# Nanobody substitutions against a phosphate-binding protein

A tryptophan stood out in the target site, sharing a helical stretch with leucine and phenylalanine beside loops that mixed aliphatic residues with lysines. The target was a phosphate ABC transporter substrate-binding protein from Gammaproteobacteria, possibly a single domain of it, and the binder was a nanobody. All structures and binding effects were computed estimates, and none was checked by experiment.

Target sequence: MRKILCTILFLSFSTSTLAEISVIVHKGNTNSFNKNVISNIFLGKIKTFPDGSVAIPIKQEDESINTRFSVEALKKSPSQLKAYWAKLLFTGKGIPPKAVANDIEVLELVNSNPNIIGYIDSNKVTDSVKVIATY

Starting nanobody: QVQLQESGGGLEQPGGSLRLSCATSGVLSDIDLIGWYRQAPGKQRELVATFLSEGDIFYADFVEGRFTISRDNAKNTVYLQMNGLRPEDTAVYYCHAIRLDLRTIRLSEYWGQGTQVTVSS

A model of the two together, with the target as the first chain:
Amino acid sequence: MRKILCTILFLSFSTSTLAEISVIVHKGNTNSFNKNVISNIFLGKIKTFPDGSVAIPIKQEDESINTRFSVEALKKSPSQLKAYWAKLLFTGKGIPPKAVANDIEVLELVNSNPNIIGYIDSNKVTDSVKVIATY
Amino acid sequence: QVQLQESGGGLEQPGGSLRLSCATSGVLSDIDLIGWYRQAPGKQRELVATFLSEGDIFYADFVEGRFTISRDNAKNTVYLQMNGLRPEDTAVYYCHAIRLDLRTIRLSEYWGQGTQVTVSS
Repeated sequence: MRKILCTILFLSFSTSTLAEISVIVHKGNTNSFNKNVISNIFLGKIKTFPDGSVAIPIKQEDESINTRFSVEALKKSPSQLKAYWAKLLFTGKGIPPKAVANDIEVLELVNSNPNIIGYIDSNKVTDSVKVIATY
Repeated sequence: QVQLQESGGGLEQPGGSLRLSCATSGVLSDIDLIGWYRQAPGKQRELVATFLSEGDIFYADFVEGRFTISRDNAKNTVYLQMNGLRPEDTAVYYCHAIRLDLRTIRLSEYWGQGTQVTVSS
């Protein structure tokens, strides 16, 4: 009877709190990042990394990861993000991140270009890129 | 490098319909942002409808569900179906495109010559 109580206690943890999205940059990127800098880059409020080099954010076509990143990292619903970018586009103040097809394309672009910053499913991260935040 | 050619404008009655076409000289799937702006006499140019990405569309509030933007990648063409036309829709309608080349970090912006839409009062 006492052995059953120990087993039950170890099964009580929840997986609902795990971060599933990794923000990635080129392995040669030595900048220090915080979540505000990352958010401002993806919202077009800042055009550069902390070292002054050009920062080019990209997004994916995959609606699921885009929605999670928008809500969790950018604090905007998908409709709010759409309206935000339409306004910046209309007023000439910015363009939305370019969409690429999938995690594989994000990895390839980030690995080949030190100016690119992207996000992928954390389960898809490889050692070819540097993770600077998870959500 | 990309040329945009609008067609399908004309004269229509209130409540009528028109379909605008924007033919691109390049591969439509290589264009990042493409949509429609309009400019009425004496007014500033304003956004009507645009793809923010292939699956993400924005409509201006004044559209009120009357217009539909669509695309045919095989024909390299973007359309604006305009229903329930009103006199205040009278304007030159422009196709507008933006391309970002991630390899060269080059942004290019393109405008068509425009097509006139006139809705009788």

Numbering ran sequentially along each chain rather than by an antibody scheme. Every substitution was made in the nanobody, and each design was compared with its parent, the best design up to that point.

## p.Thr50Lys

Thr50 in CDR2 only grazed the target's Leu89. Applied to the parent, p.Thr50Lys was predicted to disfavor binding strongly. No reliable arrangement of the complex emerged, so the new contacts were unknown. A long, charged side chain may have been hard to accommodate beside a hydrophobic helix face.

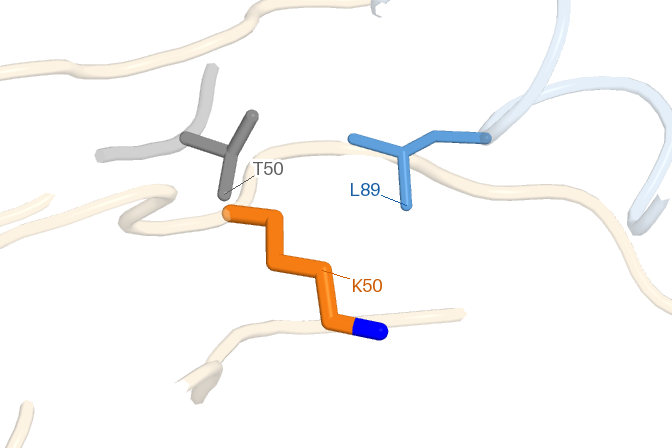
The p.Thr50Lys site near target Leu89, with the old side chain gray, the new one orange and target residues blue. Dashes in these pictures mark polar contacts in a single prediction; the text follows the consensus of the predictions, so the two can differ.

## p.Leu33Val and p.Leu52Glu

Leu33 in CDR1 rested against target Leu89, Ile95 and Pro96, while Leu52 in CDR2 touched target Lys82. In this binder, p.Leu33Val with p.Leu52Glu sharply reduced predicted binding, and again the complex could not be modeled with confidence. The shorter valine might have left a hydrophobic gap, but the two effects could not be separated.

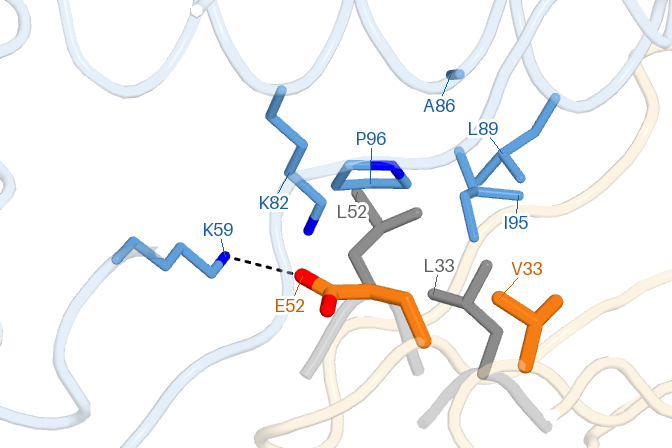
The p.Leu33Val and p.Leu52Glu sites with target Lys59, Lys82, Leu89, Ile95 and Pro96.

## p.Ile98Ser and p.Leu107Gln

Ile98 and Leu107, both in CDR3, leaned on target Ile95. Together, p.Ile98Ser and p.Leu107Gln raised predicted affinity, and this design became the parent.

Ser98 had no consistent contact, and Gln107 merely brushed Ile95. Elsewhere, binder Leu47 gained target Leu89, binder Leu52 reached target Pro96, and binder Glu54 formed a salt bridge with target Lys59. Binder Leu33, Glu46 and Asp56 lost their respective contacts with target Pro96, Phe90 and Lys82. Less hydrophobic bulk near Ile95 may have let the nanobody settle more favorably.

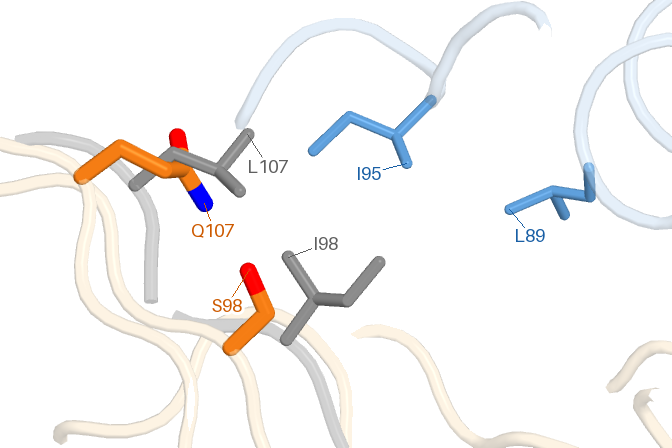
The p.Ile98Ser and p.Leu107Gln sites with target Leu89 and Ile95.

## p.Tyr59Ile and p.Leu100Glu

Tyr59 in CDR2 lightly touched target Phe90. Leu100 in CDR3 lay against target Lys98 and made a backbone hydrogen bond to it. Our calculations indicated that p.Tyr59Ile with p.Leu100Glu strongly disfavored complex formation.

Ile59 made no lasting contact. Glu100 kept the hydrogen bond but lost the packing and formed no salt bridge, suggesting that the lysine's hydrocarbon stem was more useful here than its charge. Binder Asp56 regained target Lys82, but the salt bridge from binder Glu54 to target Lys59 disappeared.

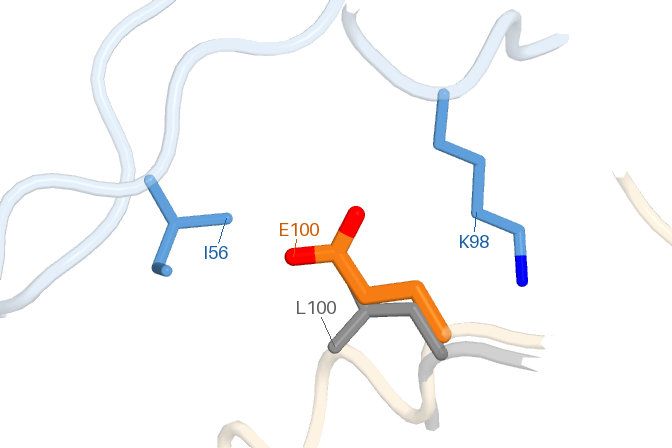
The p.Leu100Glu site with target Ile56 and Lys98.

## p.Leu102Ile

Leu102 in CDR3 nestled among target Ile58, Lys98, Leu109 and Ile116, with a backbone hydrogen bond to target Asn113. Applied to the parent, p.Leu102Ile was expected to disfavor binding heavily.

Ile102 no longer reached target Ile58, and binder Leu100 lost its hydrogen bond to target Lys98. Isoleucine branches closer to the backbone than leucine, so this pocket apparently depended on shape as well as hydrophobicity.

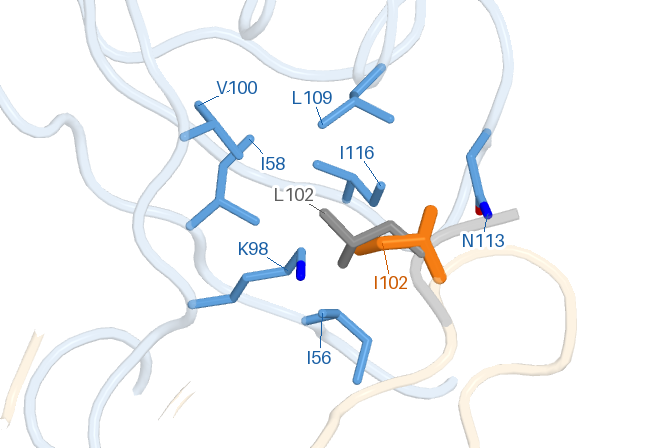
The p.Leu102Ile site with target Ile58, Lys98, Leu109, Asn113 and Ile116.

## p.Glu54Tyr

Glu54 in CDR2 formed a salt bridge with target Lys59 and touched target Ala99. In this binder, p.Glu54Tyr boosted predicted binding and was carried forward.

Tyr54 packed against both of the same residues. An exposed salt bridge often contributes little because water competes for both charges, and the ring's broader surface probably more than replaced it.

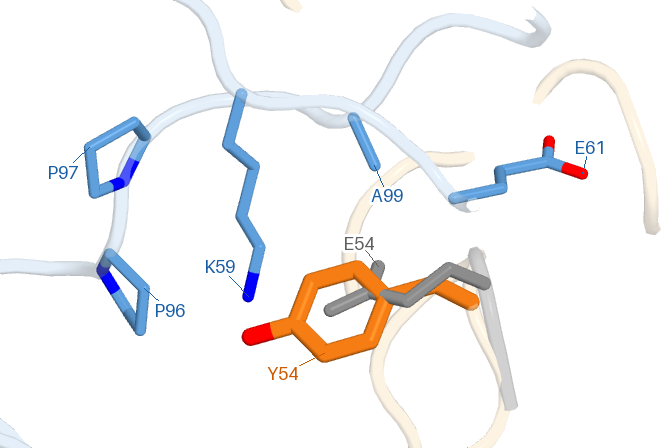
The p.Glu54Tyr site with target Lys59, Glu61 and Ala99.

## p.Asp56Thr

Asp56 in CDR2 had no persistent target contact in this parent. The p.Asp56Thr substitution left predicted affinity about the same and was not kept.

Thr56 just reached target Lys82, while binder Tyr54 exchanged packing on target Lys59 for a hydrogen bond to target Glu61. The aspartate's charge seemed dispensable in this setting.

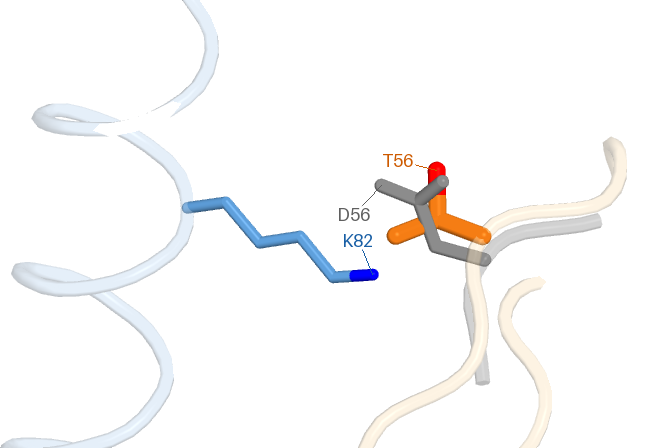
The p.Asp56Thr site with target Lys82.

## p.Asp32Asn and p.Phe58Leu

Asp32 in CDR1 packed against target Lys98 and formed a salt bridge with it. Phe58 in CDR2 spread across the target's helical Lys82, Trp85, Ala86, Leu89 and Phe90. Our calculations indicated that p.Asp32Asn with p.Phe58Leu disfavored complex formation.

Asn32 still touched Lys98 and hydrogen-bonded to the backbone of target Pro96, but the salt bridge was gone. Leu58 retained only Lys82 and Ala86. Either the missing charge or the reduced helix coverage could have been responsible.

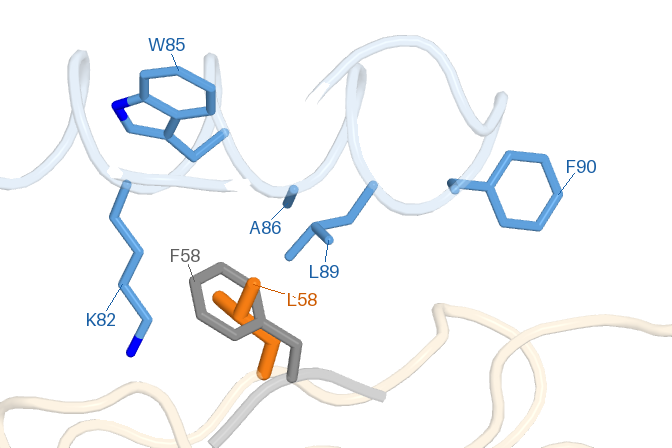
The p.Phe58Leu site with target Lys82, Trp85, Ala86, Leu89 and Phe90.

## p.Phe58Leu and p.Ile105Leu

Phe58 covered the same helix face, and Ile105 in CDR3 touched target Val54, Ile56 and Asn115. Applied to the parent, p.Phe58Leu with p.Ile105Leu was predicted to disfavor binding markedly.

Leu58 again fell short of target Trp85, Leu89 and Phe90, and Leu105 lost target Val54. Binder Leu102 also slipped off target Ile58. These conservative exchanges seemed to loosen the helix and loop contacts at once.

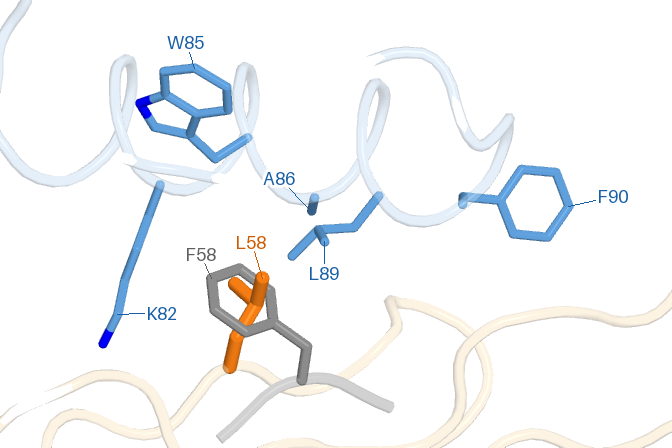
The p.Phe58Leu site with the target helix from Lys82 to Phe90, including Trp85.

## p.Phe58Leu and p.Ile105Phe

The same parent supplied Phe58 on the target helix and Ile105 against target Val54, Ile56 and Asn115. In this binder, p.Phe58Leu with p.Ile105Phe greatly reduced modeled binding.

Leu58 held only target Ala86. Phe105 traded target Val54 for Asn113, and binder Leu100 lost its hydrogen bond to target Lys98. The repeated losses suggested that leucine was too small at position 58, although it was never tested alone.

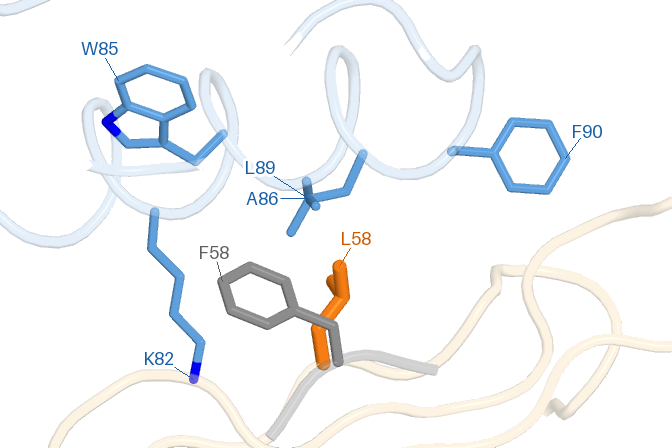
The p.Phe58Leu site with target Ala86 and nearby Lys82, Trp85, Leu89 and Phe90.

## p.Ile57Val and p.Leu100Val

Ile57 in CDR2 skimmed target Lys82, and Leu100 both packed against and hydrogen-bonded to target Lys98. Combining p.Ile57Val with p.Leu100Val lowered predicted affinity.

Val57 gained a backbone hydrogen bond to Lys82. Binder Val100 kept its own backbone bond but, like glutamate earlier, lost the packing on Lys98. Leucine's nonpolar reach was plausibly what both replacements lacked.

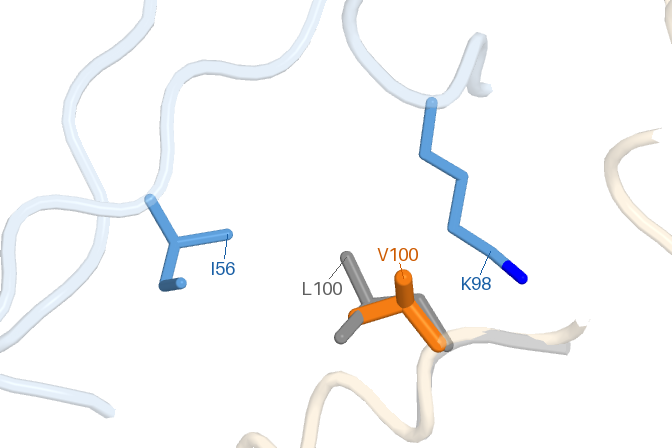
The p.Leu100Val site with target Ile56 and Lys98.

## p.Arg106Thr and p.Gln107Leu

In CDR3, Arg106 had no regular target partner, and Gln107 grazed target Ile95. Our calculations indicated that p.Arg106Thr with p.Gln107Leu was roughly neutral toward complex formation, so the parent stayed.

Neither new residue engaged the target consistently, and binder Ile105 lost target Val54. Restoring leucine at little apparent cost hinted that the earlier gain had not depended on glutamine, though the accompanying threonine left this uncertain.

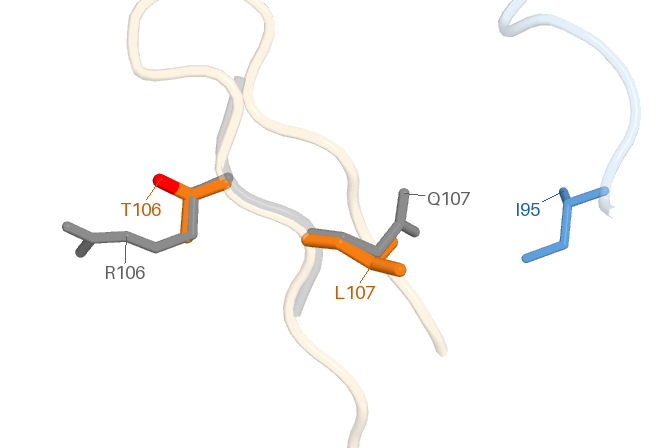
The p.Arg106Thr and p.Gln107Leu sites with target Ile95.

## p.Leu52Glu and p.Ile57Thr

Leu52 now rested on target Pro96, and Ile57 made only glancing contact with target Lys82. Applied to the parent, p.Leu52Glu with p.Ile57Thr was predicted to favor binding, and both were carried forward.

Glu52 kept Pro96 and added a salt bridge to target Lys59, while Thr57 made a backbone hydrogen bond to Lys82. Binder Asp56 gained packing on Lys82, and binder Tyr54 left target Lys59 and Ala99. The new polar pairings probably outweighed those losses. Glutamate at position 52 had also appeared in the poorly scoring p.Leu33Val design, so the valine or the different parent may have explained that result.

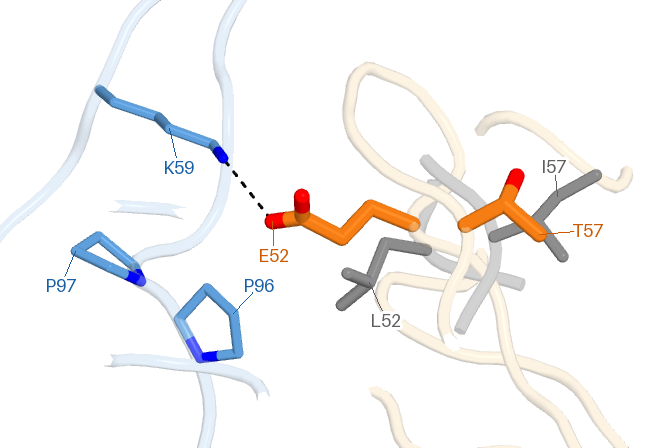
The p.Leu52Glu and p.Ile57Thr sites with target Lys59, Pro96 and Pro97.

## p.Tyr54Trp and p.Leu102Glu

Tyr54 now lay against target Glu61, and Leu102 filled the pocket lined by target Ile58, Lys98, Leu109 and Ile116. In this binder, p.Tyr54Trp with p.Leu102Glu severely reduced predicted binding.

The nanobody shifted on the target, placing Trp54 against target Ser79 and Gln80, and Glu102 against target Lys82. Binder Phe58 lost target Trp85. The cost of burying a carboxylate in a largely hydrophobic pocket was a likely cause, though the larger ring could have contributed.

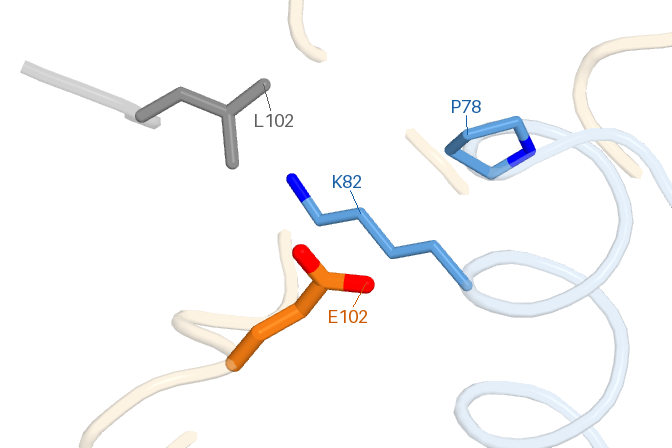
The p.Leu102Glu site with target Pro78 and Lys82, with the old binder laid onto the new pose.

## p.Phe58Asn and p.Leu102Ile

Phe58 spanned the target helix from Lys82 to Phe90, and Leu102 occupied its usual pocket. Pairing p.Phe58Asn with p.Leu102Ile lowered expected affinity.

Asn58 hydrogen-bonded to target Lys82 and touched Phe90 but gave up Trp85, Ala86 and Leu89. Ile102 lost target Ile58 and Leu109, and binder Leu100 again lost its hydrogen bond. Poorer packing at both sites fitted the decline, but the contacts did not explain why it was milder than for p.Leu102Ile alone in an earlier parent.

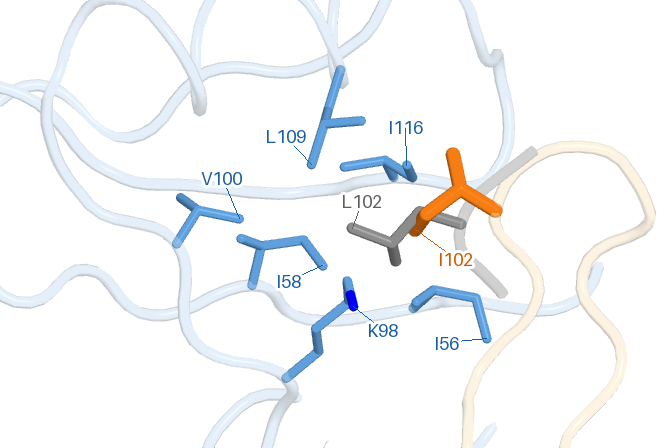
The p.Leu102Ile site with target Ile58, Lys98, Leu109 and Ile116.

## p.Tyr59Val

Tyr59 made marginal contact with target Phe90. Our calculations indicated that p.Tyr59Val was essentially neutral toward complex formation, and it was not retained.

Val59 touched Phe90 just as lightly, so the ring seemed to add little. This pointed toward p.Leu100Glu as the costlier partner of p.Tyr59Ile, although both the parent and the replacement differed.

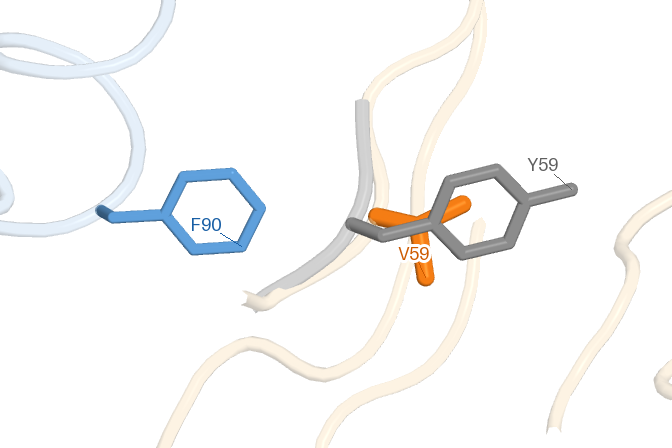
The p.Tyr59Val site with target Phe90.

## p.Ser98Asp and p.Ile105Arg

Ser98 brushed target Ile95, and Ile105 packed against target Ile56 and Asn115. Applied to the parent, p.Ser98Asp with p.Ile105Arg was computed to disfavor binding strongly.

Asp98 found no stable partner. Arg105 kept both contacts and added a hydrogen bond to Asn115, and binder Tyr54 gained packing along target residues 99 to 101. However, binder Leu100 lost its hydrogen bond to target Lys98. Charges placed beside the target's isoleucines may have unsettled CDR3.

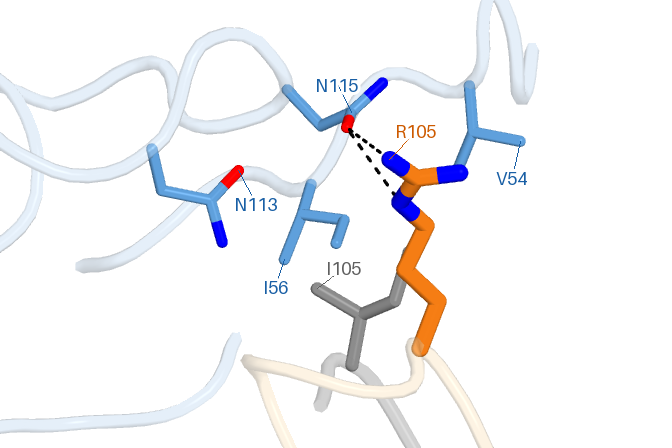
The p.Ile105Arg site with target Val54, Ile56, Asn113 and Asn115.

## The best design and the target's preferences

The best design carried p.Leu52Glu, p.Glu54Tyr, p.Ile57Thr, p.Ile98Ser and p.Leu107Gln. It was predicted to bind far better than the starting nanobody, with a confidently modeled interface.

Final nanobody: QVQLQESGGGLEQPGGSLRLSCATSGVLSDIDLIGWYRQAPGKQRELVATFESYGDTFYADFVEGRFTISRDNAKNTVYLQMNGLRPEDTAVYYCHASRLDLRTIRQSEYWGQGTQVTVSS

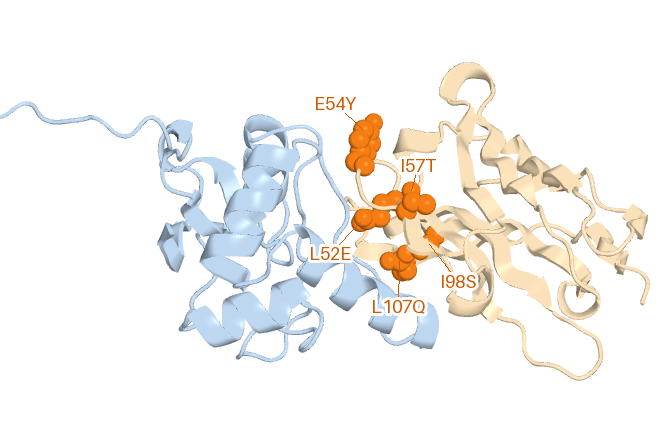
The whole final complex, with the target pale blue, the binder pale orange and side chains that differ from the start as orange spheres.

The predictions favored keeping two hydrophobic anchors: binder Phe58 across the helix bearing target Trp85, and binder Leu102 in the pocket of target Ile58, Leu109 and Ile116. Leucine's shape at position 102 had the most direct support, since isoleucine was tested alone. Around these anchors, the favored binder kept Leu33 on target Ile95, Leu47 on target Leu89 and Phe90, and Ile105 on target Ile56. Target Lys98 was best met by binder Asp32 for its charge and Leu100 for its stem.

The gains came outside the anchors. The predictions favored tyrosine at binder position 54, Glu52 facing target Lys59 together with Thr57 by target Lys82, and the polar pair Ser98 and Gln107. Binder positions 56, 59, 106 and 107 appeared tolerant of the changes tried. The predictions argued against lysine at position 50 and, mostly from paired substitutions, against shrinking residues 33, 58 or 100 or putting charge at 98, 100, 102 or 105.